Reading a Helical Minibinder Against a PD-(D/E)XK Nuclease Superfamily Protein, Swap by Swap

The target is a PD-(D/E)XK nuclease superfamily protein from Pseudomonadota, and the binder is a 75-residue helical minibinder. Nothing here comes from the bench: the structures are computed, and so is every verdict on whether a swap helps or hurts. Whether any of these designs really binds is unknown.

Target sequence: MVIGEVNIQTLLDEFVDEQAQLFRNDVSEQAISHLLAMKFASYFPVWDIDCEYSRKMEVVKRLIYAVSPTGEARERNVVPDIIIHRRMTNDNLLAVEIKKSTNQEHSFKDQAKLAAFREQLGYQHSLFIRFLTGVDDVGFVELDWK

Starting binder sequence: SSPEERFKAAMREIHANFERFLAEGDVAGLRREMDRISAIVFGTPNAIENLMSMPESEVEGLLDAVNRVKAVLAQ

Computed backbone of the complex, before any changes:
Amino acid sequence: MVIGEVNIQTLLDEFVDEQAQLFRNDVSEQAISHLLAMKFASYFPVWDIDCEYSRKMEVVKRLIYAVSPTGEARERNVVPDIIIHRRMTNDNLLAVEIKKSTNQEHSFKDQAKLAAFREQLGYQHSLFIRFLTGVDDVGFVELDWK
Amino acid sequence: SSPEERFKAAMREIHANFERFLAEGDVAGLRREMDRISAIVFGTPNAIENLMSMPESEVEGLLDAVNRVKAVLAQ
Repeated sequence: MVIGEVNIQTLLDEFVDEQAQLFRNDVSEQAISHLLAMKFASYFPVWDIDCEYSRKMEVVKRLIYAVSPTGEARERNVVPDIIIHRRMTNDNLLAVEIKKSTNQEHSFKDQAKLAAFREQLGYQHSLFIRFLTGVDDVGFVELDWK
Repeated sequence: SSPEERFKAAMREIHANFERFLAEGDVAGLRREMDRISAIVFGTPNAIENLMSMPESEVEGLLDAVNRVKAVLAQ
């Protein structure tokens, strides 16, 4: 998992280590996404990092939902937790979805969303992460890099 | 102009048309513009990125207009 000189595994290991207490306390996926986006921003200073839970992204998601045909567009309108791109361009670098181990939902919808971002929006890479939380030895349950 | 600039120009035009047709009570115009924004948003691969490149206040204003239009069209 490498983008240019950035080793994504190293970034994630540092993130888990830095936030270990929050992970032990099973912090919300929203909080993890915000903190992880900040971590990505420190490694990708010339890229734009957008988080699903930003105020602006929330407004954009609501607009897409509001103009969608009833029911059929919900799956298409789910934005990844984090995107790395250059605004005003087609430079689309990385889309990230996260889940906690304490969230028992299957990752099928997350994986389908990431595949759509690669195949339809030209994202160069995608990353699905299931963090191991709510236990003393925090870490990762699953890392799926494409 | 670029596809992104055309997308954003279309969003601004649609917003203005929503406000005009709401003021006029032109339900047929509201229906046409609603179909138009849906087609553009779901027909544009980079719609999310393009919307994120617009000022937040413009996206909020467009969302507010869309919600008002939907309320009128639901009657």

In the starting model, the binder's second, third and fourth helices do most of the work. Leu51 and Met52 of the third helix rest on a greasy patch of the target that includes Val60, and Ile48 reaches target Met57, Ile64 and Val79. Phe42, near the end of the second helix, covers target Ile64 and Val67. On the fourth helix, Glu56 and Glu60 both form salt bridges with target Arg55. The first helix contributes little beyond Glu4, which lies against target Met88. Each mutant below is compared with the best design so far, called the template; at first, that is this starting design.

How does the P45K+E60F+L63F mutant stack up against the template on binding? Roughly level, by prediction. Lys45, in the loop before the third helix, touches the target as lightly as Pro45 did. On the fourth helix, Phe60 gives up the salt bridge with target Arg55 but lies across Arg55, Lys56 and Val59, while Phe63 keeps Leu63's contacts and adds Val59. Glu56 also loses its bridge to Arg55. New aromatic contact probably offsets the lost charge pairing. The template stays as it was.

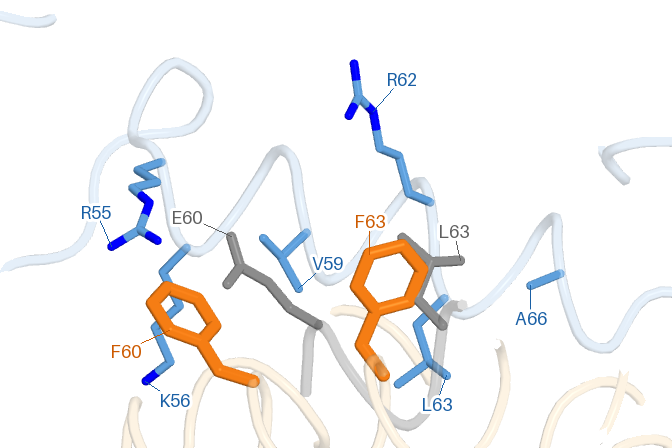
L63F and E60F beside target Arg55, Lys56, Val59, Arg62, Leu63 and Ala66, with the old side chains gray, the new ones orange and the target's residues blue. The close-ups each come from a single predicted structure, whose polar contacts are dashed; some don't hold up in repeat predictions, and the text doesn't count them.

Weaker or stronger: the binder with K8E+L62V? Neither; the prediction is a near tie. Glu8, on the first helix, rests on target Met88, which Lys8 only grazed. Val62, on the fourth helix, still meets target Leu63 as Leu62 did. Valine is smaller but just as greasy, which may be why the contact survives. The template is unchanged.

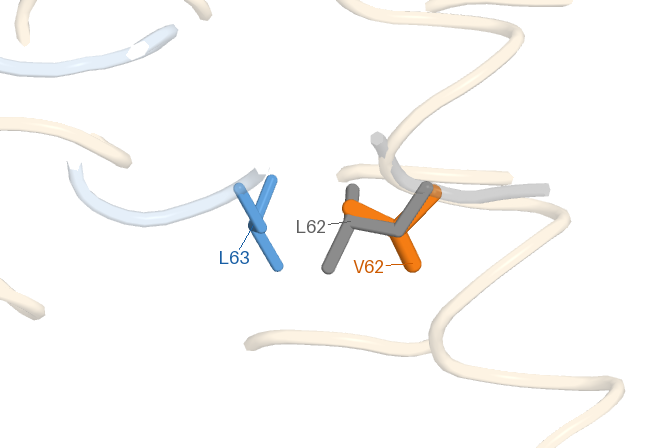
L62V beside target Leu63.

A binder at least as good as the template is needed. Does the P3R+E4K+T44V mutant clear that bar? Yes, and it is predicted to surpass it. Pro3, at the start of the first helix, had no steady contact; Arg3 hydrogen-bonds to target Asn90 and to the backbone of Leu121. Glu4 only lay against Met88, whereas Lys4 hydrogen-bonds to target His85, Asn92 and the backbone of Thr89. Val44, in the loop after the second helix, makes a backbone hydrogen bond to target Arg76. Long, positively charged side chains plausibly suit this polar edge, though the three swaps were not tested apart. All three are carried forward in the new template.

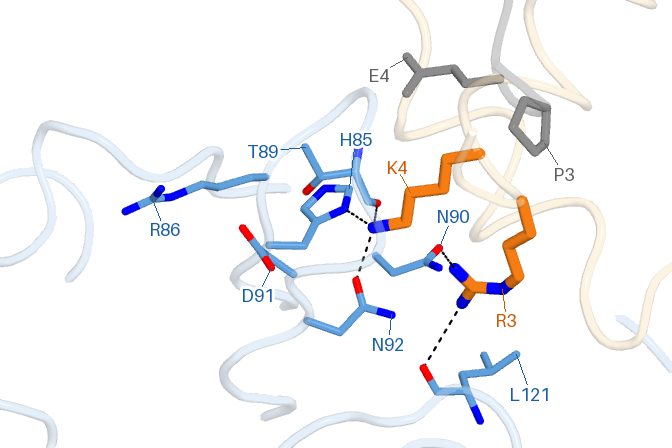
E4K and P3R beside target His85, Arg86, Thr89, Asn90, Asp91, Asn92 and Leu121.

Compare the S53F+L62S mutant with the template: which is predicted to bind the target more tightly? The template, by a large margin. In the template, Ser53 at the end of the third helix sits on target Arg87, and Leu62 on target Leu63. With both swaps, the model no longer places the binder reliably, so there are no new contacts to read. Polar serine is a poor match for greasy Leu63, and phenylalanine is far bulkier than the serine it replaces; either could be to blame. The template stands.

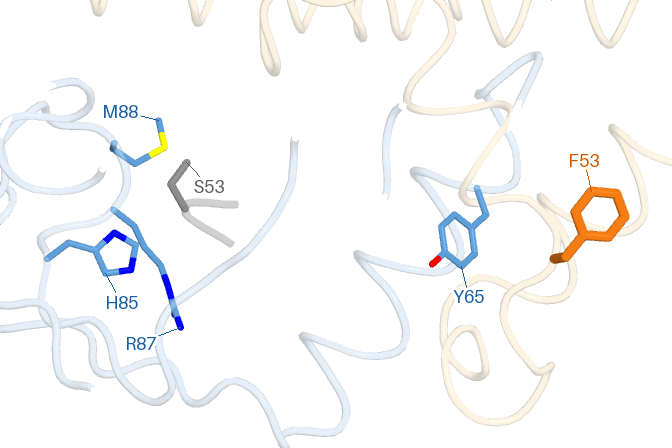
S53F, with the variant laid onto the earlier design's pose, near target Tyr65, His85, Arg87 and Met88.

If I37V+E49N+E56N were made, would predicted binding to the target suffer? Yes, plainly. Val37, on the second helix, still meets target Val67. Asn49, on the third helix, loses everything Glu49 had: the hydrogen bond to target Tyr123 and the packing on Phe117, Leu121 and Tyr123. Asn56 trades the salt bridge with Arg55 for a hydrogen bond to Lys56. Replacing two acids with neutral side chains likely costs charge pairing, at least at position 56. The bonds from Lys4 to His85 and Asn92 vanish too. The template is kept.

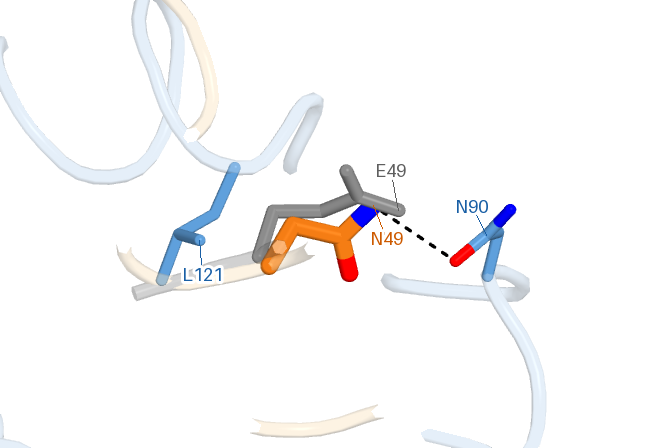
E49N, with the old binder laid onto the new pose, near target Asn90 and Leu121.

Evaluate the effect of S53Q+P55M+E56G on the predicted affinity of the binder for the target. It drops sharply. Gln53 leaves target Arg87 and only brushes Lys56. Met55, in the loop before the fourth helix, adds nothing over Pro55. Gly56 has no side chain with which to replace Glu56's salt bridge to target Arg55. That lost charge is a likely contributor, but the three swaps cannot be separated. The template does not change.

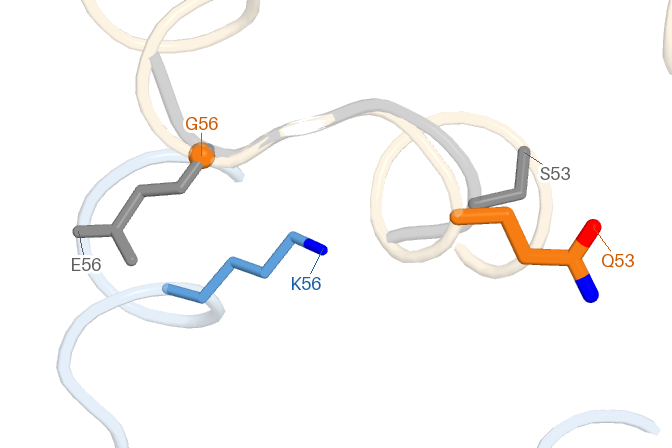
S53Q and E56G, with the old binder laid onto the new pose, near target Lys56.

How does the I48W+E60D mutant stack up against the template on binding? Behind it, the model predicts. Ile48 nestles among target Met57, Val60, Lys61, Ile64, Asn77 and Val79. Trp48 reaches Ile83 and Phe117 instead, giving up Val60, Lys61 and Ile64. Asp60 keeps the salt bridge with Arg55 but loses the packing on Val59. The large indole may be too big for the space isoleucine fills, though the shorter acid could share the blame. The template remains.

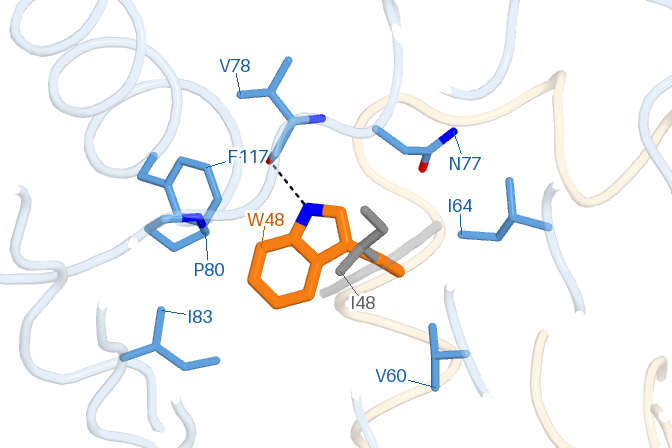
I48W beside target Val60, Ile64, Asn77, Val78, Pro80, Ile83 and Phe117.

Weaker or stronger: the binder with N46R+E60D? Weaker, by prediction. Asn46, in the loop leading into the third helix, hydrogen-bonds to the backbone of target Val78 and rests on Leu121. Arg46 stays on Leu121 but bonds to that residue's backbone instead, leaving Val78. Asp60 again keeps its bridge to Arg55 and loses Val59. Arginine's length and charge may fit this spot less well than compact asparagine; the bonds from Arg3 and Lys4 to target Asn90, His85 and Asn92 also disappear. The template is retained.

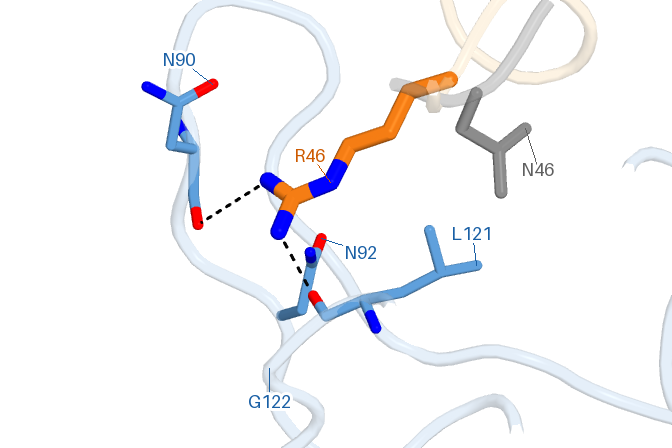
N46R, with the old binder laid onto the new pose, near target Asn90, Asn92, Leu121 and Gly122.

Does the E56W+L63I mutant at least match the template? No, it is predicted to fall short. Trp56 lies over target Arg55 and Lys56, but cannot form the salt bridge that Glu56 made with Arg55. Ile63 keeps Leu63's contacts with target Arg62 and Leu63, so the contacts point more to the lost charge at 56 than to the swap at 63. That remains an inference, since the two came together. The template holds its place.

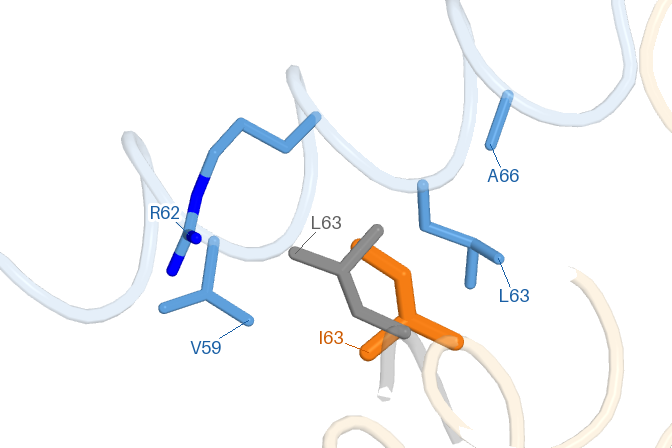
L63I beside target Val59, Arg62, Leu63 and Ala66.

Compare the E5F+F42G+E56D mutant with the template: which binds more tightly in the prediction? The template does. Glu5, on the first helix, rests on target Met88, while Phe5 finds no steady contact. Gly42 abandons everything Phe42 held: the packing on target Ser68, Pro69 and Glu72, and the backbone hydrogen bond to Arg76. Asp56 pairs with Lys56 rather than Arg55. Removing a whole aromatic ring is probably costly, though the other two swaps may add to the loss. The template carries on.

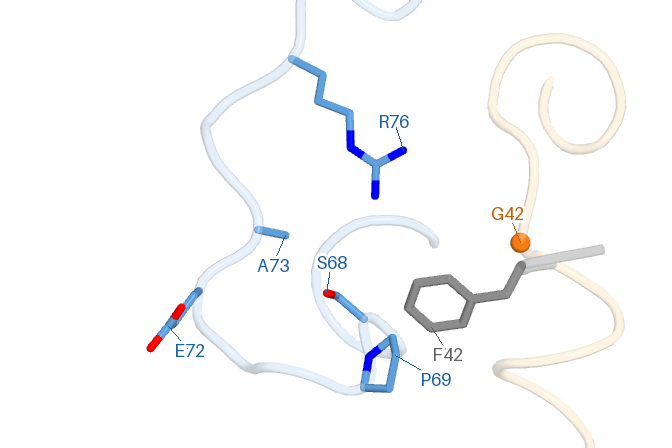
F42G beside target Ser68, Pro69, Glu72, Ala73 and Arg76.

If E49D+V59I were made, would binding suffer? No, it is predicted to hold about steady. Asp49 keeps the hydrogen bond to target Tyr123 and the contact with Leu121, but loses Phe117 and the packing on Tyr123. Ile59, on the fourth helix, covers target Val59 and Val60 just as Val59 did. Both swaps preserve the chemistry, acid for acid and greasy for greasy, which may explain the tie. The template is not replaced.

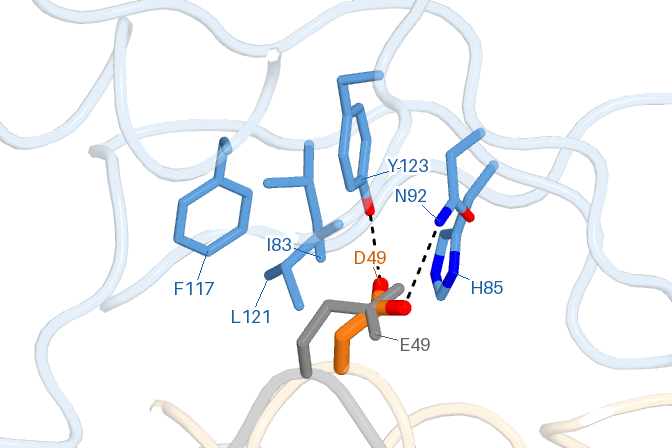
E49D beside target Ile83, His85, Asn92, Phe117, Leu121 and Tyr123.

Evaluate the effect of I37M+F42E on the predicted affinity. Affinity decreases. Met37 keeps target Val67 and adds Leu63. Glu42 has only a hydrogen bond to target Ser68 where Phe42 had packing and a backbone bond to Arg76, and the whole binder shifts. A charged side chain is a likely misfit where an aromatic ring had been resting, but methionine's part is not isolated. The template stays.

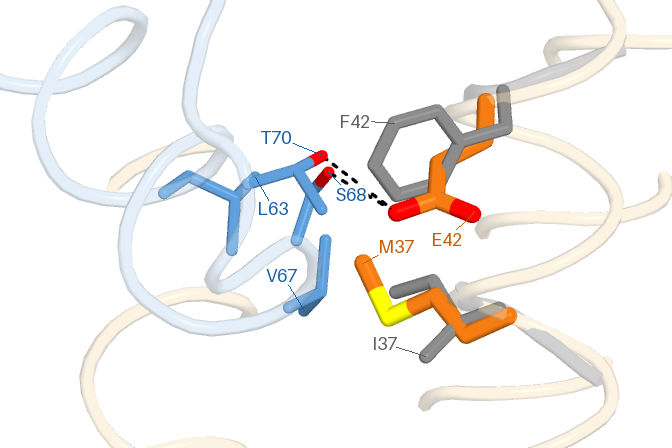
F42E and I37M, with the old binder laid onto the new pose, near target Leu63, Val67, Ser68 and Thr70.

How does N46D+I48E compare with the template on predicted binding? It trails it. Asp46 loses both the hydrogen bond to the backbone of target Val78 and the contact with Leu121. Glu48 gains a salt bridge with target Lys61 but keeps only Ile64 of Ile48's greasy neighbors, adding Met88 as the binder shifts. One new charge pair probably does not repay a charge placed in a largely greasy pocket. The template is unaltered.

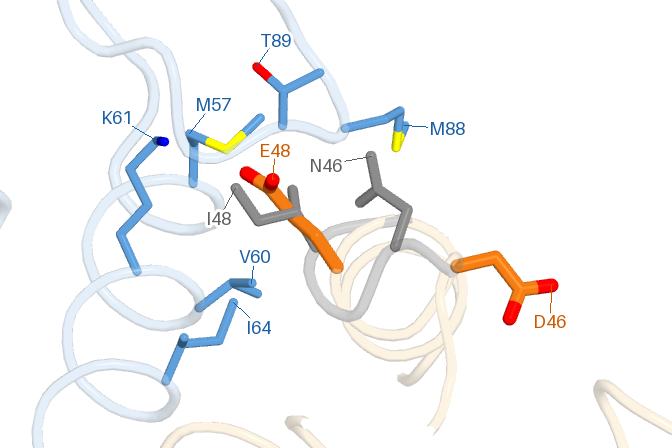
I48E and N46D, with the old binder laid onto the new pose, near target Met57, Val60, Lys61, Ile64, Met88 and Thr89.

Is the binder with P45Y+V59H weaker or stronger? Stronger, according to the prediction. Pro45 barely met the target; Tyr45 settles on target Ala116, Gln120 and Leu121. His59 exchanges Val59's contact with target Val59 for one with Lys56, keeping Val60. The new aromatic contact at 45 is the likelier source of the gain, though the pair was never split. Arg3 loses its hydrogen bond to Asn90 without sinking the design. Both swaps join the template.

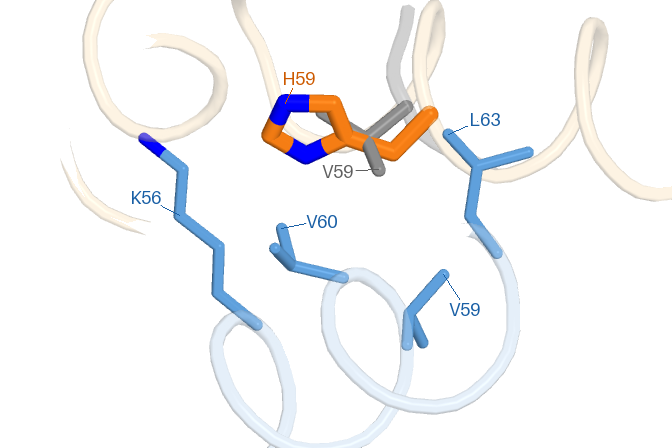
V59H beside target Lys56, Val59, Val60 and Leu63.

Would S1Q+R3D give a binder at least as good as this new template? No, it is predicted to fall far short. Ser1, at the very start of the chain, had no steady contact, and Arg3 now only grazes target Asn90, Asn92 and Leu121. With both swaps, the binder's placement becomes unreliable. Asp3 reverses the charge at this edge, which may matter, but such light contacts do not explain so large a fall. The template keeps its arginine.

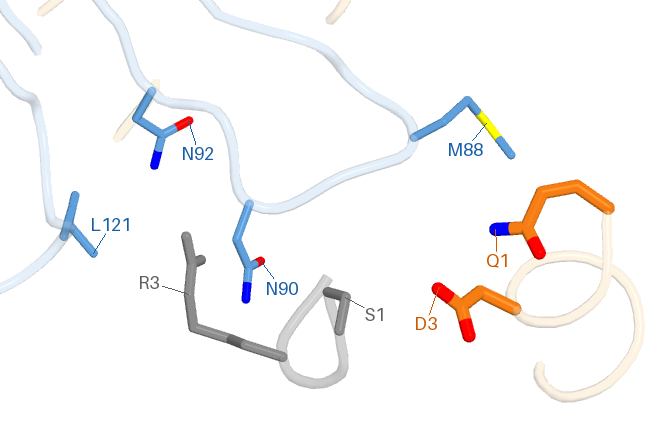
R3D and S1Q, with the variant laid onto the earlier design's pose, near target Met88, Asn90, Asn92 and Leu121.

Between the F42Y+I48F mutant and the template, which is predicted to bind more tightly? The template, by far. Tyr42 hydrogen-bonds to the backbone of target Ile64 and packs on Ile64 and Val67, but the backbone bond to Arg76 is gone. Phe48 gains Ile83 and Phe117 while losing Val60, Lys61, Ile64 and Asn77. Nearby, Ala47 loses its contacts with Ile64 and Asn77. The bulkier ring at 48 may disturb this close fit, though tyrosine at 42 could contribute. The template survives intact.

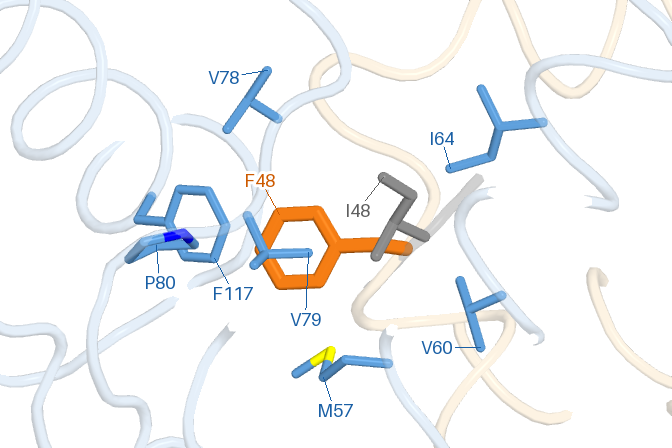
I48F beside target Met57, Val60, Ile64, Val78, Val79, Pro80 and Phe117.

If K8Y+V66I were made, would binding suffer? No, it is predicted to improve by a large margin. Lys8 had a hydrogen bond to the backbone of target Arg87; Tyr8 gives that up and rests on Met88, where Ser2 and Lys4 also gain contacts. Ile66, on the fourth helix, leaves target Ala66 but reaches Leu63 while keeping Val67. More greasy surface at both sites is a reasonable explanation, with the credit shared. Both swaps are carried forward.

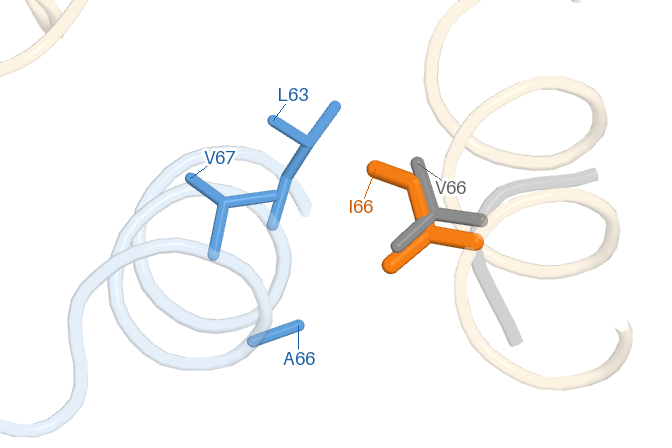
V66I beside target Leu63, Ala66 and Val67.

This last template is the overall best, predicted to be far better than the starting design. It carries P3R, E4K, K8Y, T44V, P45Y, V59H and V66I.

Final binder sequence: SSRKERFYAAMREIHANFERFLAEGDVAGLRREMDRISAIVFGVYNAIENLMSMPESEHEGLLDAINRVKAVLAQ

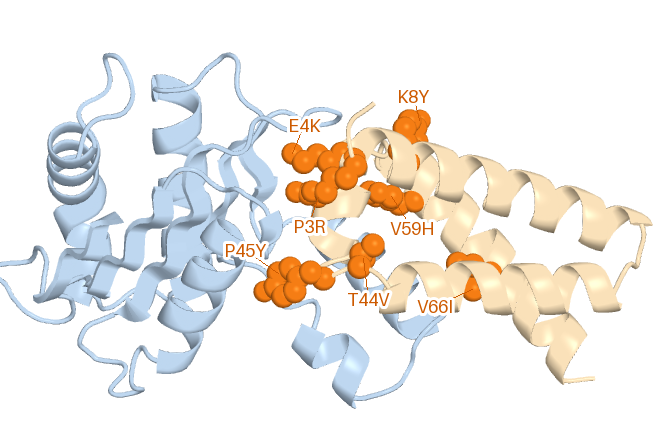
The whole final complex, with the target pale blue, the binder pale orange, and the side chains that differ from the start shown as orange spheres.

What does this target want from a binder? The predictions favor a greasy core on the third helix, with a compact isoleucine at 48: tryptophan, phenylalanine and glutamate there all came with losses, though never alone. They favor phenylalanine at 42, where glycine, glutamate and tyrosine each appeared in weaker mutants. Asparagine at 46 also looks worth keeping over arginine or aspartate.

Around the core, an acid at 49 seems useful, since aspartate held level while asparagine came with a loss. Glutamate at 56 suits target Arg55, and every later mutant that changed it fell behind, always in company; yet the first mutant lost that bridge and stayed level, so it is not proven essential. Position 62 tolerates valine, but serine there shared in a collapse.

At the edges, the predictions favor lysine at 4 near target His85 and Asn92, an aromatic at 45 against Leu121, an aromatic at 8 over Met88, and isoleucine at 66 near Leu63 and Val67. Arginine at 3 is better kept than turned into an acid, even though its own contacts are faint. The things to avoid are charge or excess bulk in the greasy core, and the loss of the aromatic ring at 42.